Scientist: The target is a DUF1289 domain-containing protein from Chromobacteriaceae.

Target sequence: MSITRPDSPCIALCSTALGDNVCRGCARTFAEVSQWCFMSADEREAVWLRLPARLRLLQLAAACGALLELDEMDGVEWGRLPAGGHYRVDEAGRLRWRDAASAREDACDCAGLSLERAAAWLLEK

Starting minibinder: QKPTDINELIHLVQFAAEQYKKNKGKFSKEIIDRVKKVFSYYAERGDPEEVEKAKDIFEKLIN

Computed backbone of the complex, before any changes:
């Protein structure tokens, strides 16, 4: 393939076998996949821009032994942990955690940490 | 003009079948309506044989 980015993130390996609400292969939600052919170029670009961060959420969920559950809070997507609480990786590469029920927040400078260590940090919350 | 990407239709079919299984063999009206709309889009613009293939794949996956 001689193109830098394909017209679609589809790799023909989409599966939700783990119960995720996003495709494990392309990281798109069902709504995004089903709307793709009707989307404008700007709408498709908006989806493309969400995928790298969402892929990190997927990887962390799997490392925690969990399915990815997405919530949108403050205009950005967060993963939801089975024990409650939410996590995301911010633009600086920091792993952030928050729990609305207790109003607690924490962060880990996870640059250079393995996925396993980042997941362990989340599971200790 | 770019040909219709049948891989997106097959992708939707696979994803919808997984949603069907997750929902204990049920589709919501919203999912049904969305899937029908996408099939209509590809039926009007794509290769009818490939659209029928995608339909057959879907029916196999939900049985």
């Amino acid at each position: 393939m001689s193109i830098t980015r394909p017209d679609s993130p589809c790799i023909a390996l989409c599966s939700t076998a783990l119960g995720d609400n996003v495709c494990r292969g392309c990281a798109r939600t069902f709504a995004e996949v089903s709307q793709w052919c009707f989307m404008s170029a700007d709408e498709r670009e908006a989806v493309w821009l969400r995928l790298p961060a969402r892929l990190r959420l997927l990887q962390l969920a799997a490392a925690c032994g969990a399915l990815l559950e997405l919530d949108e809070m403050d205009g950005v997507e967060w993963g939801r942990l089975p024990a409650g609480g939410h996590y995301r990786v911010d633009e600086a590469g920091r792993l952030r955690w928050r729990d609305a029920a207790s109003a607690r927040e924490d962060a880990c400078d996870c640059a250079g940490l393995s996925l396993e260590r980042a997941a362990a940090w989340l599971l200790e919350k | 003009q770019k040909p219709t990407d049948i891989n997106e239709l097959i992708h939707l079919v696979q994803f919808a079948a997984e949603q069907y299984k997750k929902n204990k063999g049920k589709f919501s009206k919203e999912i049904i309506d969305r899937v029908k709309k996408v099939f209509s889009y590809y039926a009007e613009r794509g290769d009818p044989e490939e659209v029928e293939k995608a339909k057959d794949i879907f029916e196999k996956l939900i049985n």

All structures and binding effects here are computed predictions, not measurements. What does K37->E do in the binder's second helix?

Colleague: It is expected to make little difference, so the starting design remains the incumbent, our best so far. Lysine and glutamate both rest against target F38, which suggests that this contact does not depend on charge.

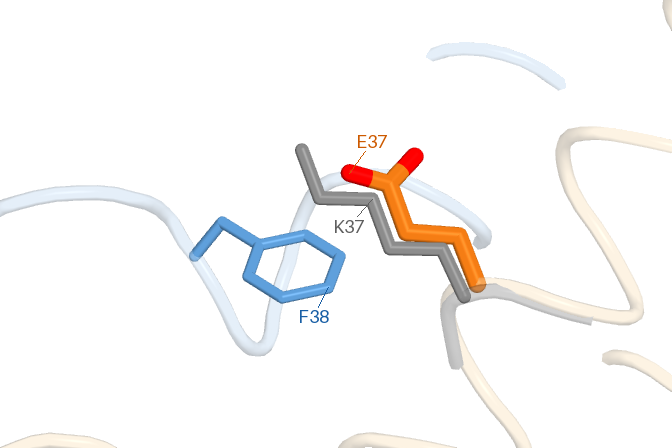
K37->E beside target F38, with the old side chain gray, the new one orange and target residues blue. Each close-up shows one of several predicted models, with close polar atoms joined by dashes; only those that persist from model to model count as bonds in the text.

Scientist: What about L12->F, in the first helix?

Colleague: The modelled interaction gets stronger, and this mutant becomes the incumbent. Phenylalanine meets the same target residues as leucine, F30, V33 and S34, but its larger side chain probably fills that mostly nonpolar surface better. Elsewhere, binder Y41 gains a hydrogen bond to the backbone of target C37.

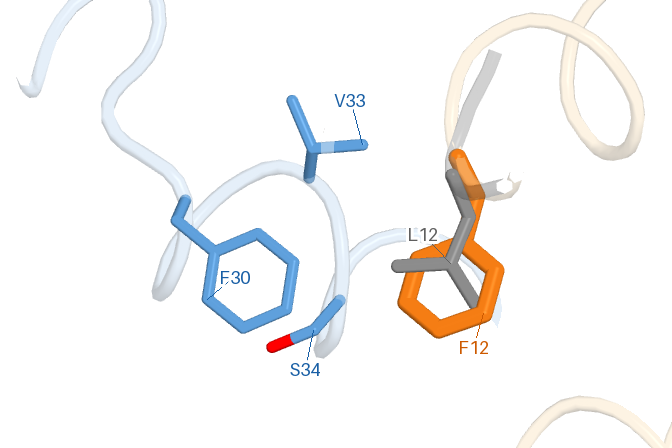
L12->F with target F30, V33 and S34.

Scientist: How does K22->N/V38->Q fare, with substitutions in the first and second helices?

Colleague: It is far inferior by the score, and both are dropped. In the incumbent, K22 hydrogen-bonds to target N21 and the G19 backbone, while V38 grazes target S34 and F38. The mutant cannot be placed reliably on the target, so its contacts are unknown, and either substitution could be responsible.

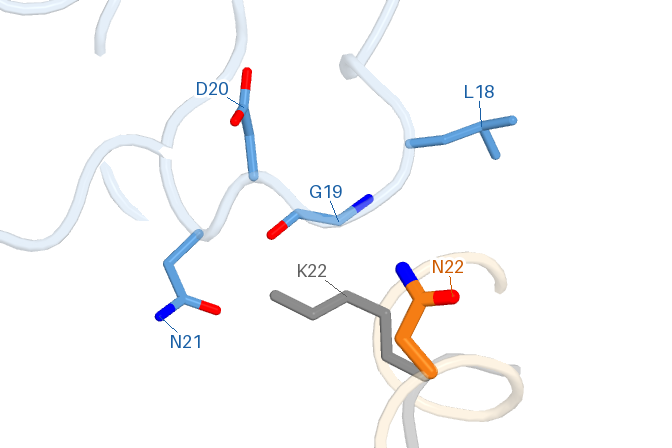
K22->N, with the mutant laid onto the incumbent's pose near target L18, G19, D20 and N21.

Scientist: And A16->M/Q19->F, both in the first helix?

Colleague: That pair is expected to hurt, so the incumbent stays. Alanine sits against target F30, whereas methionine only brushes it. Phenylalanine keeps glutamine's contact with target F30 and adds N21, but binder H11 loses target C14. The added bulk may shift the helix, though neither substitution is isolated.

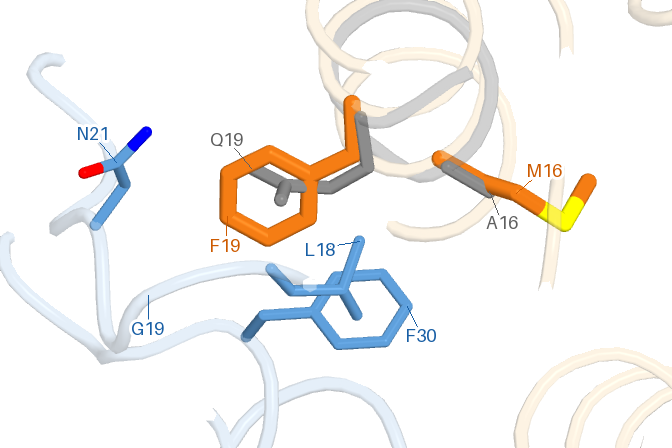
A16->M/Q19->F near target L18, G19, N21 and F30, with the old binder laid onto the new pose.

Scientist: What happens with N7->D/Y41->F?

Colleague: The score is about level, and neither is kept. In the first helix, aspartate rests on target A12, where asparagine skims C10 and A12. In the second, phenylalanine retains packing on target C37 and F38 but lacks tyrosine's hydrogen-bonding hydroxyl. Binder R34 also picks up target Q35.

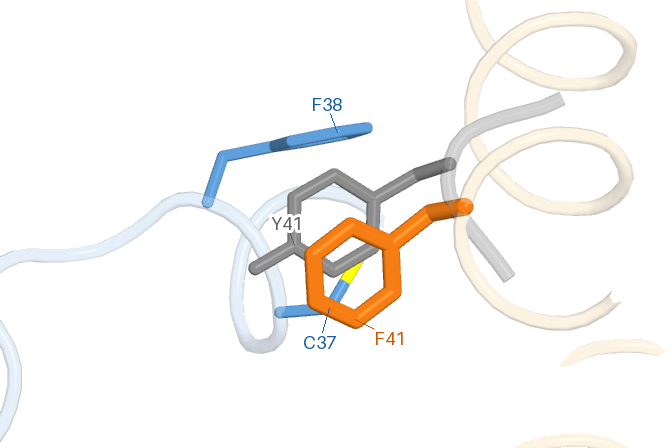
Y41->F with target C37 and F38.

Scientist: What does K37->Y do?

Colleague: The modelled interaction gets much weaker, so lysine stays. Tyrosine lies against target F38 just as lysine does, and the contacts do not explain the drop.

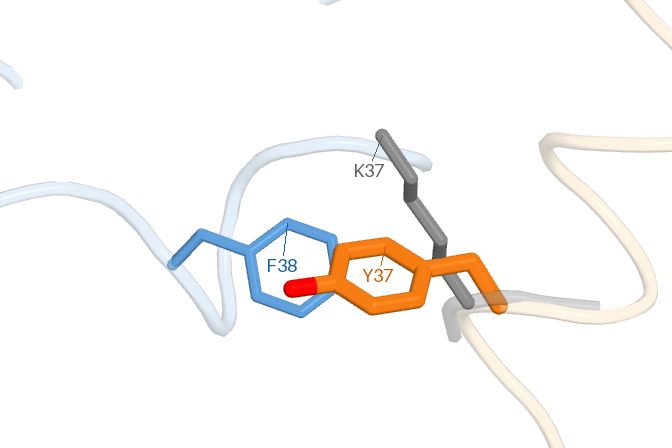
K37->Y beside target F38.

Scientist: How about E18->R/I31->V, in the first and second helices?

Colleague: It is expected neither to help nor to hurt, and the incumbent holds. Glutamate only grazes target T16 and L18, whereas arginine hydrogen-bonds to the target backbone at S15 and T16 and lies along T16 and A17. Valine, like isoleucine, hardly reaches target F30. Binder Q14 gains target C14 while binder Y41 loses its hydrogen bond, so gains and losses may cancel.

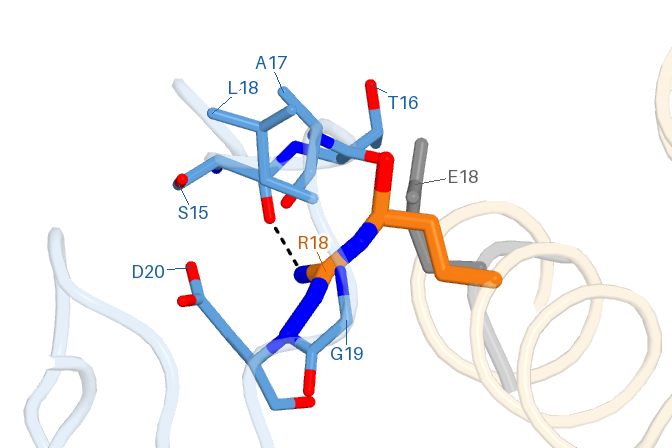
E18->R with the target stretch from S15 to D20.

Scientist: What comes of Q19->D/Y41->I?

Colleague: This pair is expected to hurt badly, and both are discarded. In the incumbent, Q19 leans on target F30, while Y41 covers target C37 and F38 and hydrogen-bonds to the C37 backbone. The mutant has no trustworthy placement to compare with that. A charge beside a nonpolar ring could be costly, as could losing the aromatic side chain at binder position 41, but the two effects cannot be separated.

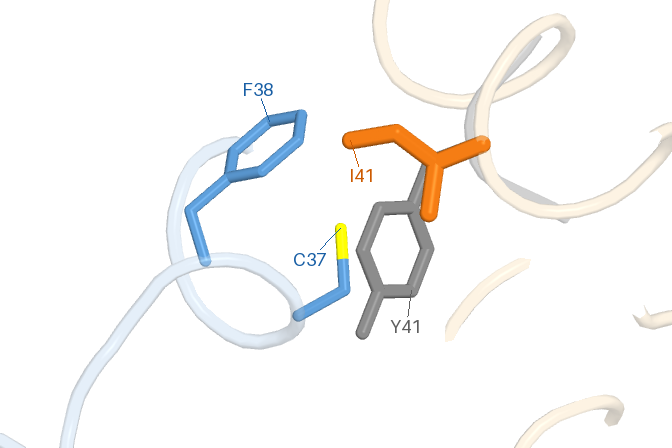
Y41->I, with the mutant laid onto the incumbent's pose near target C37 and F38.

Scientist: And E18->N alone?

Colleague: This mutant is superior by the score and takes over as the incumbent. Asparagine replaces glutamate's glancing contacts with hydrogen bonds to both the backbone and side chain of target T16, plus packing against target L18. A short, neutral amide seems to suit this loop. Binder R34 gains target Q35, and binder Y41 loses its hydrogen bond.

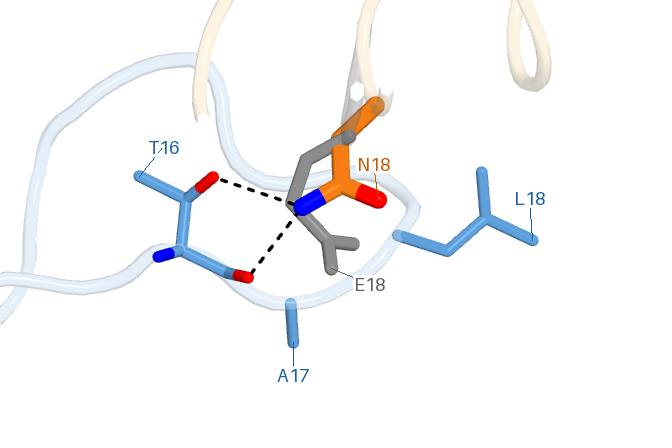
E18->N with target T16, A17 and L18.

Scientist: What does Y41->F do by itself?

Colleague: The modelled interaction is essentially unchanged, so the incumbent keeps tyrosine. Both rings sit on target C37 and F38. Tyrosine makes no hydrogen bond to the target in this incumbent, which may be why removing its hydroxyl costs so little.

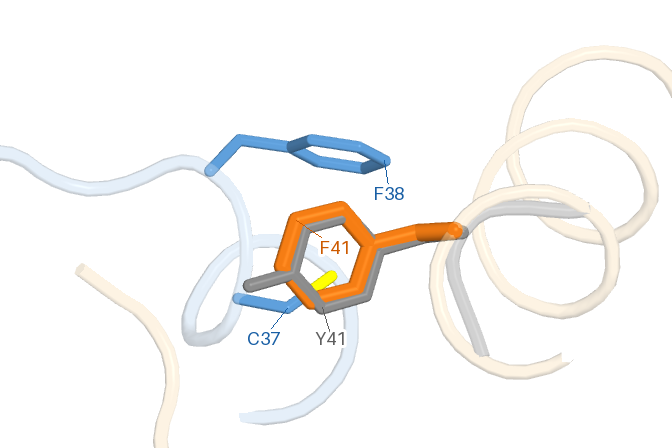
Y41->F beside target C37 and F38.

Scientist: How does K37->R compare?

Colleague: It roughly ties by the score and is not carried forward. Arginine preserves both the positive charge and lysine's contact with target F38, and finds no new partner. Elsewhere, binder N7 slips away from target A12.

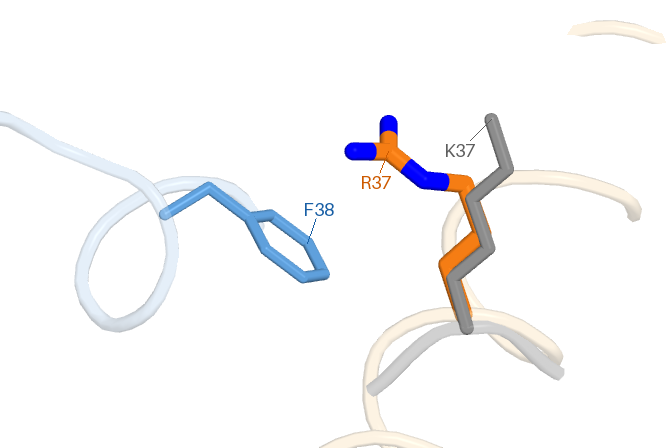
K37->R beside target F38.

Scientist: What about Q19->R/K53->R, in the first and third helices?

Colleague: No real effect is expected, and the incumbent stands. Glutamine at this point hydrogen-bonds to the backbone of target D20; arginine bonds to target N21 instead, and both touch F30. Binder position 53 has no lasting contact with either side chain. Binder H11 and Q14 gain target C26 and C14 respectively, binder N18 moves its packing from target L18 to T16, and binder K22 loses its bond to target N21. That looks like an even exchange of contacts.

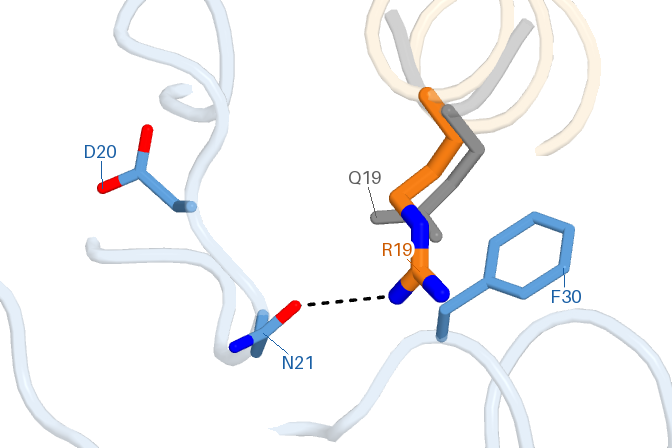
Q19->R with target D20, N21 and F30.

Scientist: And P3->N/Y41->F, in the opening loop and second helix?

Colleague: Together they are expected to help, and this mutant is the new incumbent. Proline scarcely meets target D7, whereas asparagine rests on target C37 and hydrogen-bonds to its backbone and to target R44. Phenylalanine keeps tyrosine's packing on target C37 and F38. Binder R34 trades target Q35 for F30, and binder N7 loses target A12. Since Y41->F alone is neutral on the same background, the gain probably comes from P3->N, whose amide can both donate and accept hydrogen bonds.

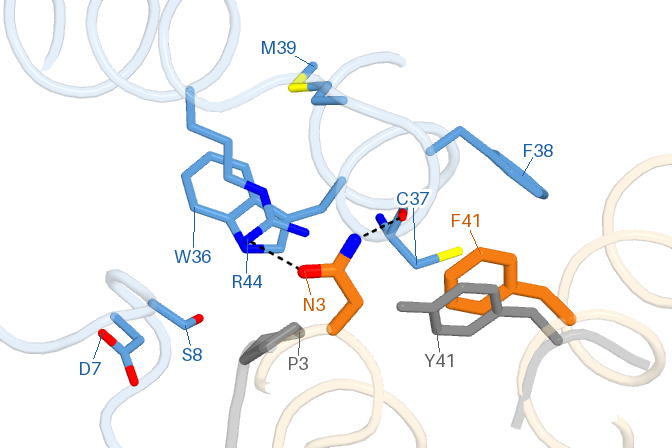
P3->N/Y41->F near target D7, S8, W36, C37, F38, M39 and R44.

Scientist: What happens with Q14->R, in the first helix?

Colleague: The score hardly moves, and glutamine remains. Both side chains only skim target T16, so the extra length and charge appear to find nothing to engage.

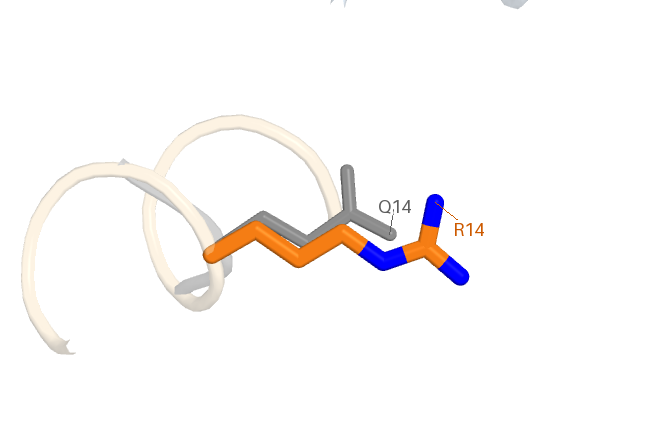
Q14->R, with no target residue close enough to be drawn.

Scientist: How about K24->G, in the loop after that helix?

Colleague: The modelled interaction gets weaker, so the substitution is dropped. Neither residue has a consistent contact with the target, although binder R34 loses target F30. The effect is presumably indirect: glycine's flexibility might loosen the link that positions the first two helices.

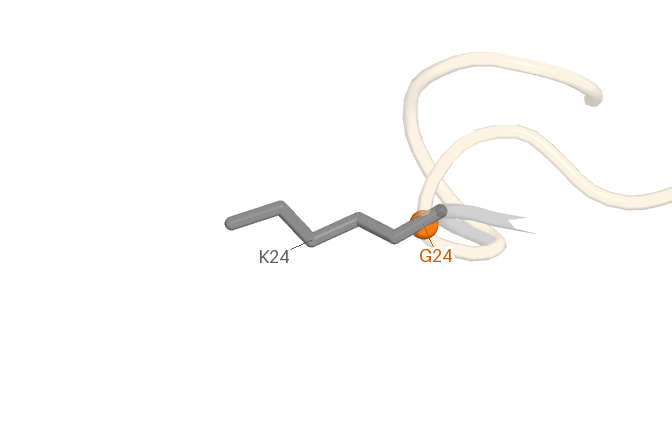
K24->G, with no target residue near enough to appear.

Scientist: What does N7->D/I31->L do?

Colleague: That mutant is inferior by the score, and the incumbent is unchanged. Asparagine brushes target C10, and aspartate brushes C10 and A12. Leucine reaches target F30, where isoleucine has no stable contact, but binder R34 loses F30 and binder V38 loses target F38. Leucine may gain its contact at its neighbours' expense, though the aspartate could also contribute.

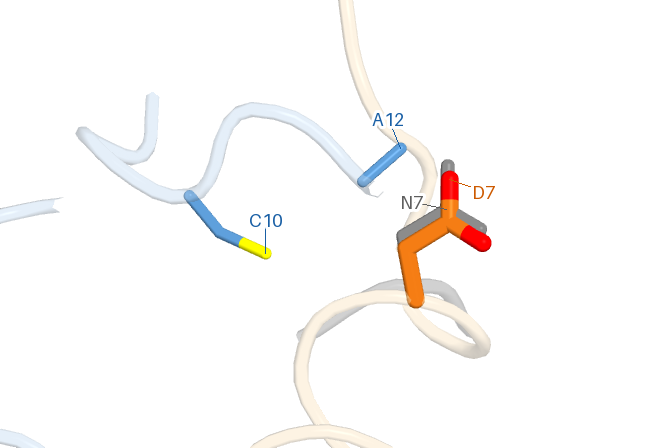
N7->D with target C10 and A12.

Scientist: And K37->R on the present incumbent?

Colleague: Again it is expected to be neutral, and lysine is retained. Here lysine only grazes target F38 and arginine lies more fully against it, but the closer contact brings no clear predicted benefit.

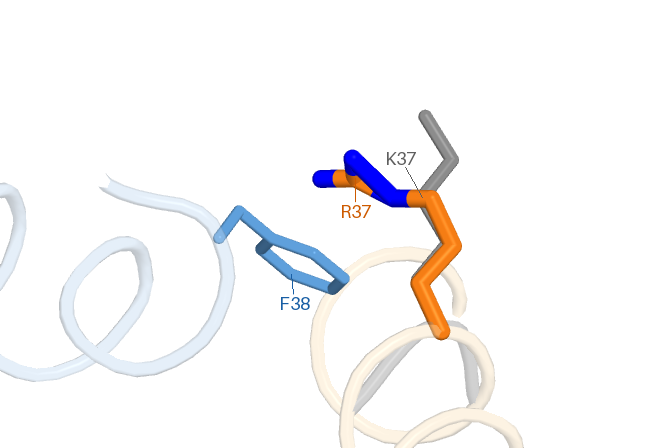
K37->R next to target F38.

Scientist: How does N3->I fare in the opening loop?

Colleague: It is expected to hurt, so asparagine stays. Isoleucine gives up the packing on target C37 and the hydrogen bonds to the C37 backbone and R44, and settles on nothing in their place. Binder R34 also loses target F30. Like proline, isoleucine has no polar side-chain group, which supports the idea that the amide is what matters here.

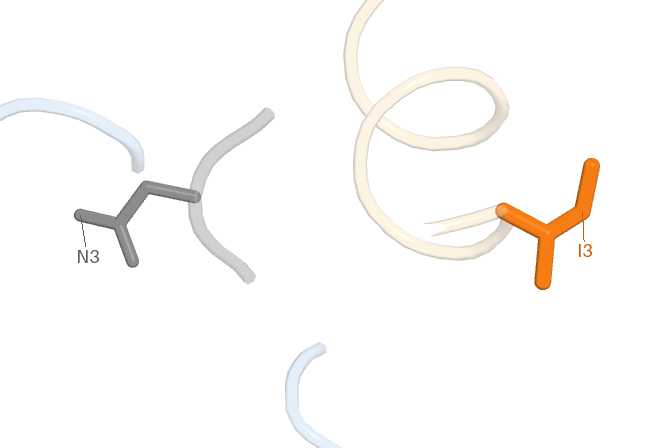
N3->I, with the old binder laid onto the new pose and no target residue close enough to be drawn.

Scientist: What about E8->R, in the first helix?

Colleague: The modelled interaction gets far weaker, and glutamate is kept. In the incumbent, it forms a salt bridge with target R28, hydrogen-bonds to target S8 and rests against target W36. The mutant's position on the target is too uncertain to read contacts from, but reversing the charge likely turns attraction to R28 into repulsion.

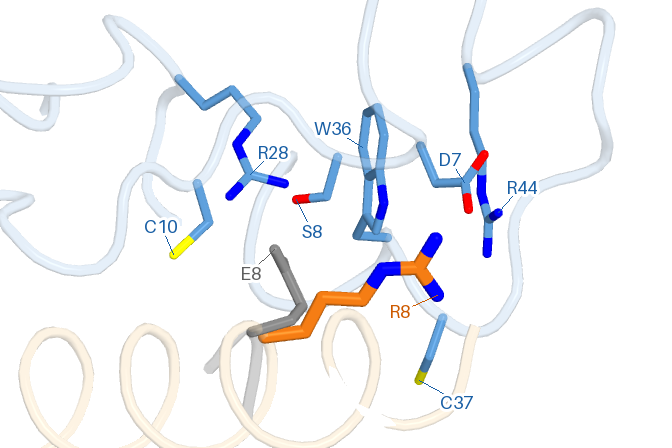
E8->R, with the mutant laid onto the incumbent's pose near target S8, R28, W36 and their neighbours.

Scientist: Which design is best overall?

Colleague: The one carrying P3->N/L12->F/E18->N/Y41->F. It is far superior to the start by the score, and its interface is predicted with confidence.

Final sequence: QKNTDINELIHFVQFAANQYKKNKGKFSKEIIDRVKKVFSFYAERGDPEEVEKAKDIFEKLIN

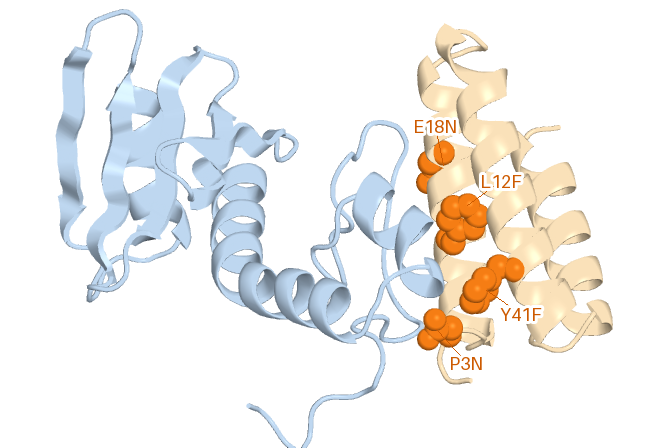
The whole final complex, with the target pale blue, the binder pale orange and the side chains that differ from the start as orange spheres.

Scientist: So what does this target want from a binder?

Colleague: The predictions favor a nonpolar centre with polar contacts around it. In the binder's first helix, aromatic F12 and F15 cover target F30 and V33, with small A16 beside them and H11 against target C10, C14 and C23. In the second, binder V38, F41 and Y42 meet the patch at target C37 and F38, and tyrosine or phenylalanine serves about equally at position 41. The roles of H11, F15 and Y42 rest on modelled contacts alone.

Around that centre, the predictions favor an acidic residue at binder position 8 facing target R28, asparagine at 3 for target C37 and R44, and asparagine at 18 for target T16. Binder K2 pairs with target D7, while binder Q19 and K22 hydrogen-bond to the target loop from G19 to N21.

They disfavor arginine at binder position 8, isoleucine at 3, glycine at 24 and tyrosine at 37, although lysine, glutamate and arginine are all tolerated at 37. They also count against K22->N/V38->Q, Q19->D/Y41->I, A16->M/Q19->F and N7->D/I31->L as pairs, without showing which member is to blame.